User: The target is a DsbA family oxidoreductase from Nocardioides.

Target sequence: MIIDIWADVAHLDSYLAKVAWESALAEWEHSDDVQIVWHSYQVDRPSTYDAHRLLHLAGTTGRGDVARELMMKSFVTEEESSTDRAVLLRLAGEAGLDPAAAEALLDSDEHGYDVRVDEATAAQIGFAEAPYLVIDRKYGVGGAQPTAVYLSALNYARDHENETPEERTASACGGACGSCGCGA

Starting nanobody, numbered sequentially: QVQLQESGGGLVQAGGSLRLSCAASGTTIGINWMGWYRQAPGKERELVAGINSDGSTDYADSVKGRFTISRDNAKNTVYLQMNSLKPEDTAVYYCAVRPAIIDLLDPNKLYWGQGTQVTVSS

Folding the sequences together gives this model.
Amino acid sequence: MIIDIWADVAHLDSYLAKVAWESALAEWEHSDDVQIVWHSYQVDRPSTYDAHRLLHLAGTTGRGDVARELMMKSFVTEEESSTDRAVLLRLAGEAGLDPAAAEALLDSDEHGYDVRVDEATAAQIGFAEAPYLVIDRKYGVGGAQPTAVYLSALNYARDHENETPEERTASACGGACGSCGCGA
Amino acid sequence: QVQLQESGGGLVQAGGSLRLSCAASGTTIGINWMGWYRQAPGKERELVAGINSDGSTDYADSVKGRFTISRDNAKNTVYLQMNSLKPEDTAVYYCAVRPAIIDLLDPNKLYWGQGTQVTVSS
Repeated sequence: MIIDIWADVAHLDSYLAKVAWESALAEWEHSDDVQIVWHSYQVDRPSTYDAHRLLHLAGTTGRGDVARELMMKSFVTEEESSTDRAVLLRLAGEAGLDPAAAEALLDSDEHGYDVRVDEATAAQIGFAEAPYLVIDRKYGVGGAQPTAVYLSALNYARDHENETPEERTASACGGACGSCGCGA
Repeated sequence: QVQLQESGGGLVQAGGSLRLSCAASGTTIGINWMGWYRQAPGKERELVAGINSDGSTDYADSVKGRFTISRDNAKNTVYLQMNSLKPEDTAVYYCAVRPAIIDLLDPNKLYWGQGTQVTVSS
């Protein structure tokens, strides 16, 4: 099961969703079968672009989850600036990134393409609320949700994992019509 | 496939009460937003009451204090208790669901019941 998550590290609802989602995974009996892919998304101003570029760098060395936790605590809980170079370099160091690599990133556009691809993918999905979660490229959950909703989404996706696109579109016909043609 | 079936409509005198029921299938109401809408002849469909997954509720100003939305997750059913009914409450009442879990192949974001008629006589 592959979970794609679009979130912003300076966004309160993105942080609340992360907490609720992690609680869902800790409780869910099939959590060992889950792979999570985090994607960059920017909700508000000031920009989190450089923070997200550092997150992509952190991901290349398996430090993505640590870096994300540190950034969300800094920007959401402690209200530190997401555009402050000294804050960004401190968080990168605390996450275990090479200081020289982090400094070189901030002096360039390294990983800028990765941020823009994530945002372009979000635009193609066209979700109205961030954060946004997609399960197996089939099911979406928008906005910050309680743990129970994320658990229900995990169970739903597992219970329907073998449905064909035809079976899914038959269900999407929108109710009690006598055929999928729904002739109005 | 999501299906909603309303019941409990009918004719009632002004000042009376009715309880509408909406039985859901193909979705779990406890994780979804559920709502009641109404449509009087020649008017647009309007939201009357909504209930979120966390149990928080919202009401149209015209029904506050008279109507109560509730749900029974074990029966997968949502209710609208309508007290102190007025002739202005006469409409077709529709149950609606906004699923928390959206199938990305499904273009619909709201599912509707067939409606139940409520008529309040003076």

Model: All structures and outcomes here are computed, not measured, so real binding may differ.

User: What happens with leucine in place of the binder's Ile101 and asparagine in place of Leu105?

Model: The design is predicted to bind far more weakly. In CDR3, Ile101 rests against the target's Tyr139, Ser152, Ala153 and Tyr156, and Leu105 against its Pro165, Arg168 and Thr169. The variant has no reliable pose, perhaps because that packing is disturbed.

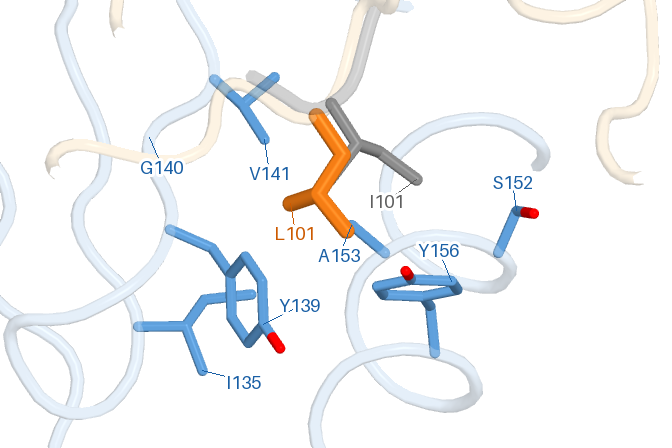
Leucine in place of Ile101 near target Tyr139 and Tyr156, with the old side chain gray, the new orange and target residues blue. Here and below, any dashes link polar atoms that lie close in one sampled model; the text goes by what most predictions agree on, which may be fewer bonds.

User: And tyrosine in place of Asp103, with methionine in place of Asp106?

Model: The predicted effect is strongly negative. These CDR3 swaps remove Asp103's salt bridge to target Arg168 and replace the side chain touching target Ala172. Lost charge pairing may be why no dependable pose emerges.

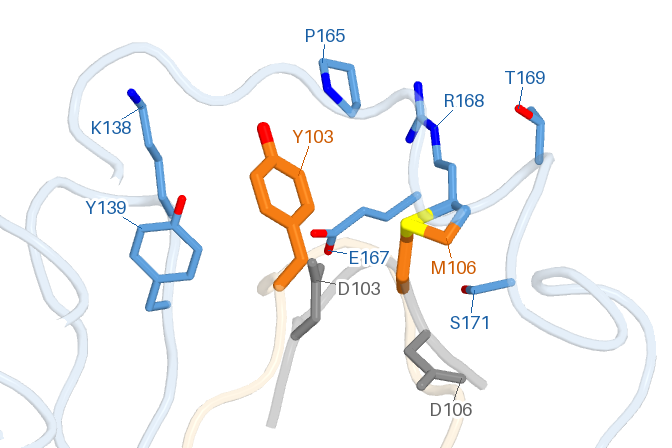
Binder Tyr103 and Met106 near target Arg168 and Thr169.

User: What about tyrosine in place of Asp54 and arginine in place of Lys109?

Model: The modelled interface improves, making this the running best. Neither original residue holds a steady contact, nor does Arg109 in CDR3. In CDR2, Tyr54 lies along target Ala144, Gln145 and Pro146, hydrogen bonding to the backbone of the first two. That suggests a useful foothold, though the swaps are not tested separately.

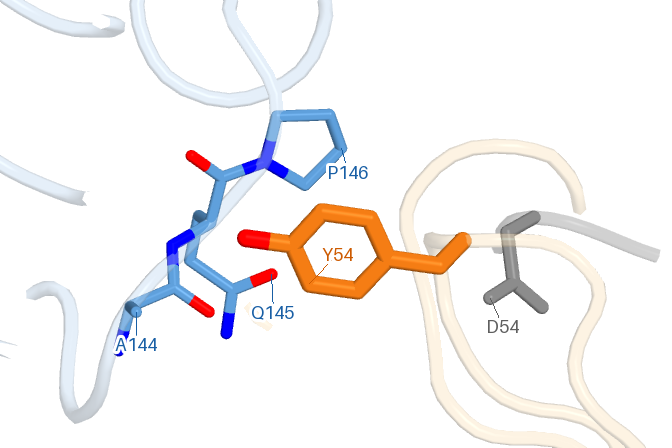
Tyrosine in place of Asp54 beside target Ala144, Gln145 and Pro146.

User: From there, tyrosine in place of Ala100 and alanine in place of Leu104?

Model: Binding is much less likely, by the model. In CDR3, Ala100 only grazes the target, whereas Tyr100 presses on its Val149, Ser152 and Ala153. Ala104 retains the backbone bond to target Lys138, but the pose shifts, and binder Ile31 and Ile101 lose target Ser152. The bulky ring may displace them.

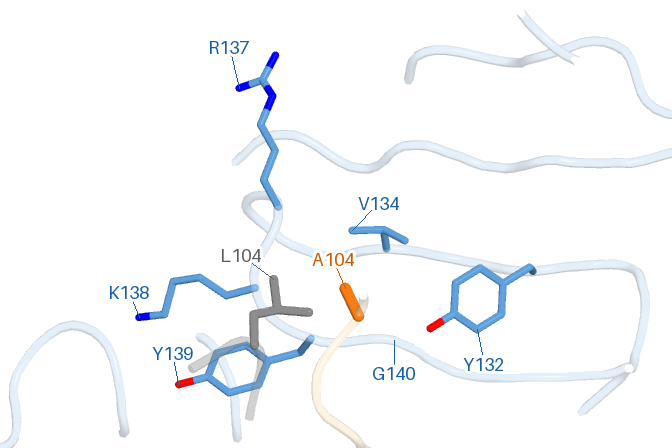
Alanine in place of Leu104 near target Lys138 and Tyr139, with the old binder laid onto the new pose.

User: Threonine in place of Ser53, with lysine in place of Ala100?

Model: This is expected to hurt. In CDR2, Ser53 hydrogen bonds to target Gln145, while Thr53 merely brushes target Val149. Lys100 now lies against Gln145, the binder moves, and Tyr54 loses its hydrogen bonds, possibly because lysine needs too much room.

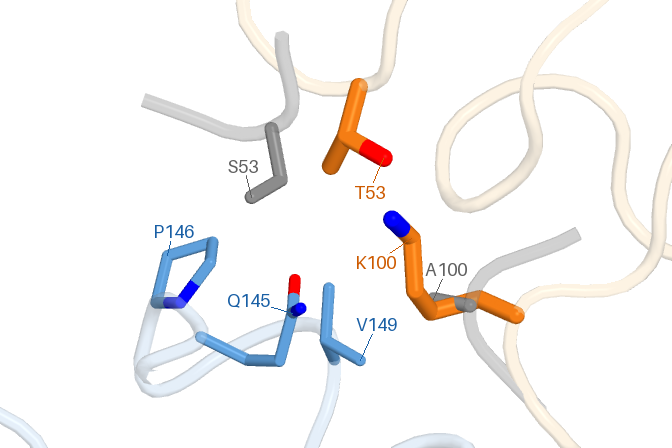
Binder Lys100 and Thr53 near target Gln145, Pro146 and Val149.

User: Leucine in place of Ile101, with phenylalanine in place of Leu104?

Model: The modelled interface deteriorates sharply. Leu101 trades target Ser152 for Tyr139, and Phe104 adds target Val134 and Arg137. However, the pose shifts, separating binder Ile31 from Ser152 and binder Asp103 from Tyr139. The new contacts apparently fail to compensate.

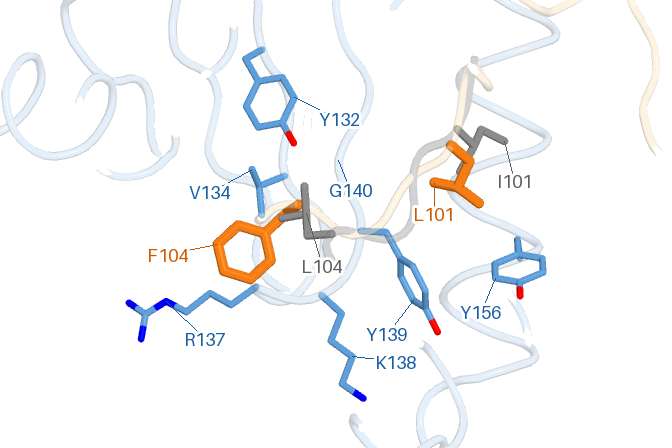
Binder Phe104 and Leu101 near target Val134, Tyr139 and Tyr156.

User: How about arginine in place of Ile31, glycine in place of Ala100 and isoleucine in place of Leu104?

Model: Predicted binding is far weaker, with no trustworthy pose. Ile31 in CDR1 normally touches target Val149 and Ser152, and Leu104 sits against target Lys138 and Tyr139. Added charge, a looser loop or altered branching could each contribute.

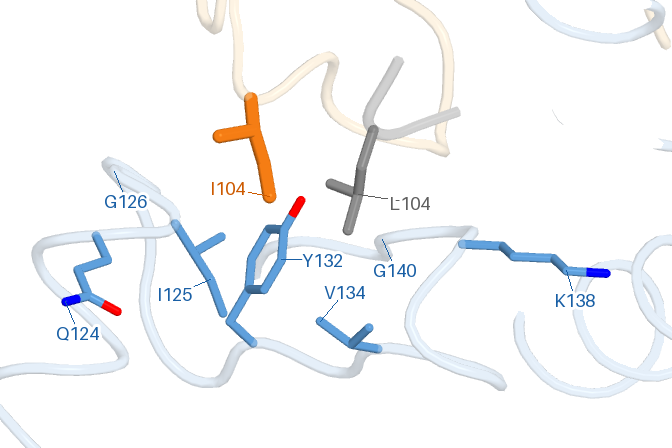
Isoleucine in place of Leu104, laid onto the earlier pose near target Tyr132, Val134 and Lys138.

User: Glycine in place of Asp103, valine in place of Leu104 and isoleucine in place of Leu105?

Model: This round is expected to hurt badly. The original stretch grips target Lys138, Tyr139, Pro165 and Arg168, while the variant cannot be placed reliably. Glycine cannot form the salt bridge, and side chains branching close to the backbone may fit poorly.

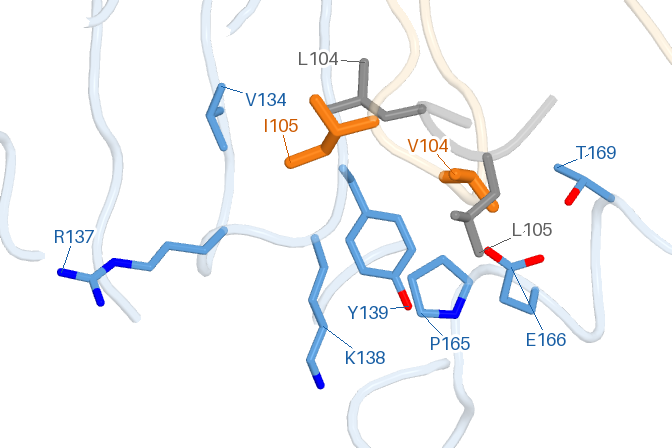
Binder Val104 and Ile105 near target Lys138, Tyr139 and Pro165.

User: Aspartate in place of Tyr54, asparagine in place of Ile102 and glutamate in place of Asp103?

Model: The model makes binding much less likely and finds no convincing pose. Tyr54's ring is gone, and CDR3 changes where Ile102 pairs with the backbone of target Gly140. Glutamate keeps the charge that suits target Arg168 but is longer. No single swap can be blamed.

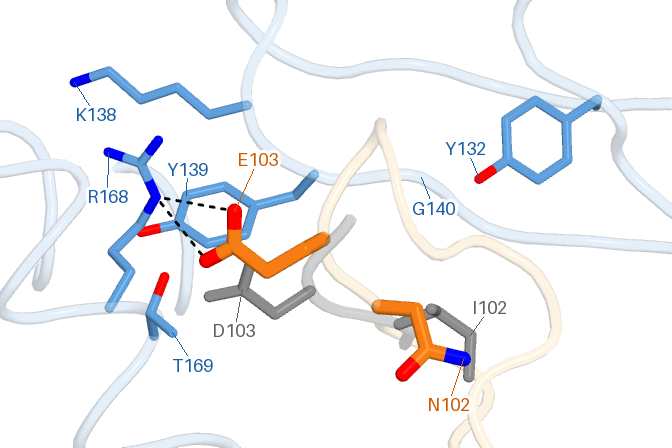
Binder Glu103 and Asn102 near target Gly140 and Arg168.

User: Threonine in place of Ser53, with serine in place of Ala100?

Model: This is predicted to bind far more tightly and becomes the running best. Thr53 keeps serine's contacts with target Gln145 and Pro146 and adds Val149, plausibly through its extra methyl group. Ser100 only skims the target, while Asp103 gains packing against target Arg168. The earlier Thr53 variant differs only in having Lys100, so serine is clearly preferred to lysine there.

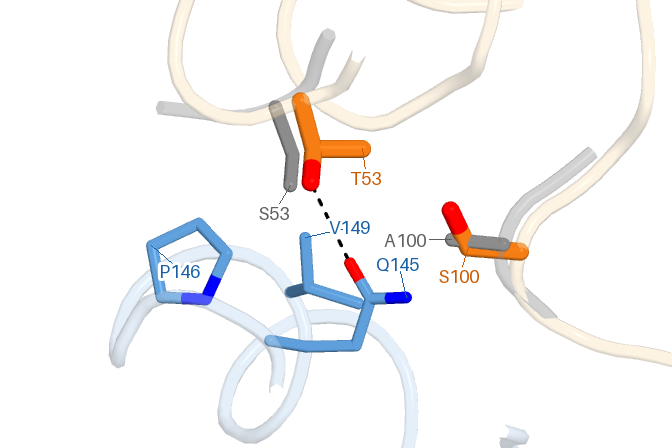
Binder Thr53 and Ser100 beside target Gln145, Pro146 and Val149.

User: Asparagine in place of Thr53, with isoleucine in place of Leu104?

Model: The predicted effect is heavily negative, leaving no credible pose. The swaps may spoil Thr53's fit against target Pro146 and Val149, Leu104's against target Val134 and Tyr139, or both.

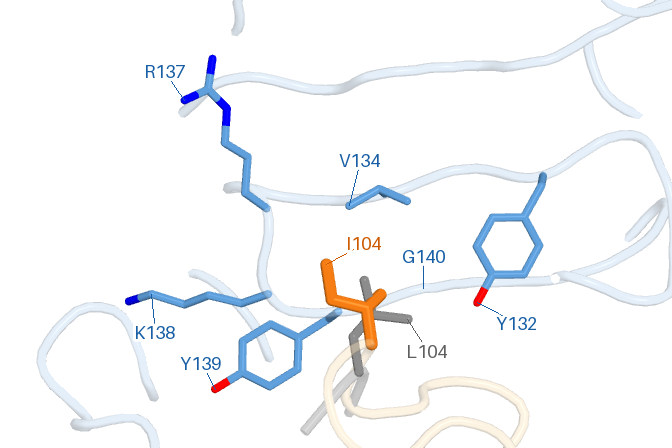
Isoleucine in place of Leu104 near target Val134, Lys138 and Tyr139.

User: Leucine in place of Ile31, with tyrosine in place of Asp106?

Model: The pair is expected to help, and both carry forward. Leu31 keeps target Val149 and adds Ala148, a nonpolar patch suited to leucine. Where Asp106 touches only target Ala172, Tyr106 also reaches Cys180 and hydrogen bonds to Thr169. Its ring and hydroxyl offer both packing surface and a polar partner.

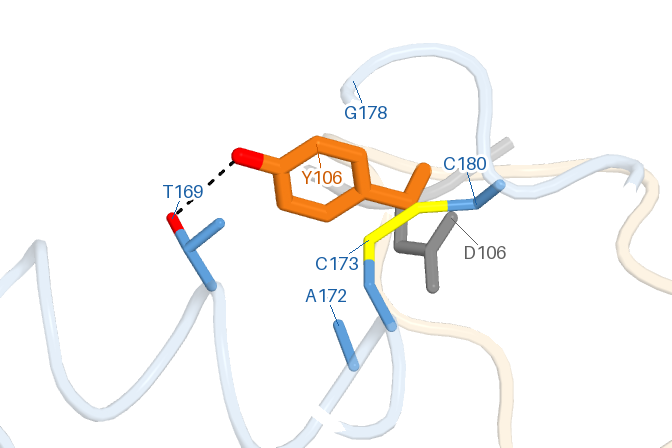
Tyrosine in place of Asp106 beside target Thr169, Ala172 and Cys180.

User: Aspartate in place of Tyr54, with asparagine in place of Tyr106?

Model: The modelled interface deteriorates. Asp54 has no lasting hold on the target's Ala144 to Pro146 loop, and Asn106 retains only target Ala172. The shorter side chains seem unable to reach what the tyrosines cover.

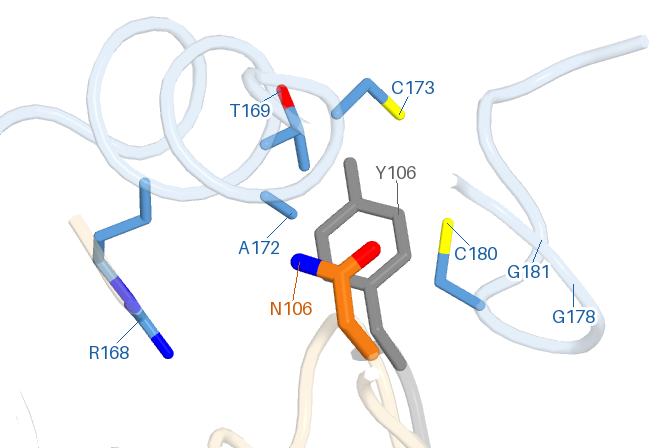
Asparagine in place of Tyr106 near target Thr169 and Ala172.

User: Serine in place of Gly30, valine in place of Ile102 and aspartate in place of Asn108?

Model: The predicted effect is positive, giving a new running best. Val102 keeps the backbone bond to target Gly140, and binder positions 30 in CDR1 and 108 in CDR3 make no stable contact before or after. The contacts do not explain the gain.

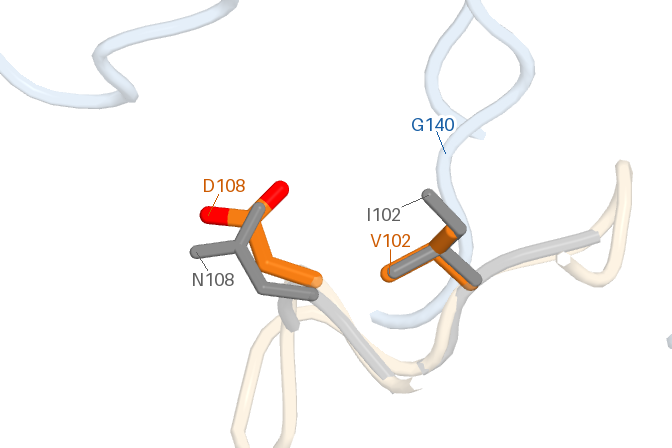
Binder Val102 and Asp108 with target Gly140.

User: Phenylalanine in place of Val102, serine in place of Tyr106 and glutamate in place of Arg109?

Model: This is predicted to bind more weakly. Phe102 adds packing against target Tyr132, but Ser106 scarcely reaches target Thr169, and Glu109 loses arginine's hydrogen bond to the backbone of target Gly181. Binder Ile101 also loses target Tyr156. The losses appear to outweigh the gain.

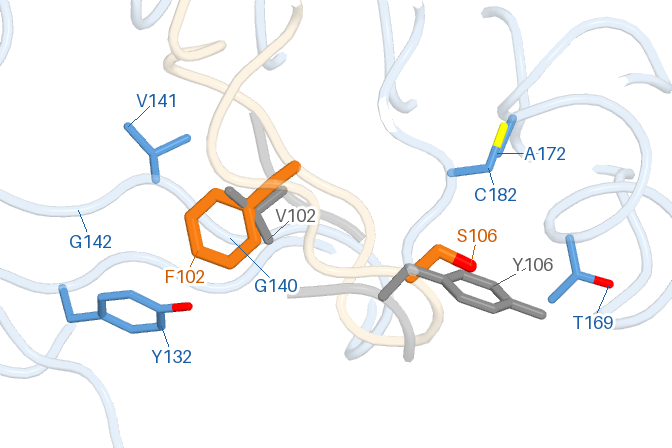
Binder Phe102 and Ser106 near target Tyr132, Gly140 and Thr169.

User: Which design is best overall?

Model: The one carrying Ser30, Leu31, Thr53, Tyr54, Ser100, Val102, Tyr106, Asp108 and Arg109. It has a confidently modelled interface and is predicted to bind far more tightly than the start.

Final sequence: QVQLQESGGGLVQAGGSLRLSCAASGTTISLNWMGWYRQAPGKERELVAGINTYGSTDYADSVKGRFTISRDNAKNTVYLQMNSLKPEDTAVYYCAVRPSIVDLLYPDRLYWGQGTQVTVSS

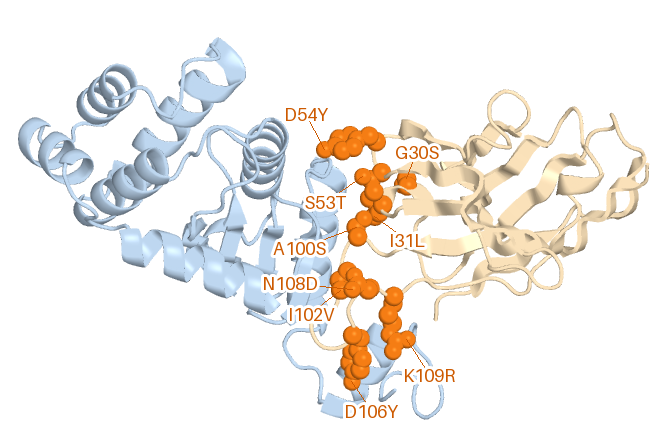
The final complex, with the target pale blue, the binder pale orange and changed side chains as orange spheres.

User: What does this target want from a binder?

Model: The predictions favor a CDR3 whose backbone at positions 102 and 104 pairs with target Gly140 and Lys138. Around that, they favor hydrophobic Ile101, Leu104 and Leu105, acidic Asp103 facing target Arg168, and Tyr106 reaching target Thr169. Binder Thr53 and Tyr54 supply hydrogen bonds and packing around target Gln145, while nonpolar Leu31 covers target Ala148 and Val149.

They disfavor bulky residues at binder position 100, short polar replacements for the two tyrosines, and changes at 101 or 103 to 105. Those swaps all come in combinations, so their individual costs remain uncertain.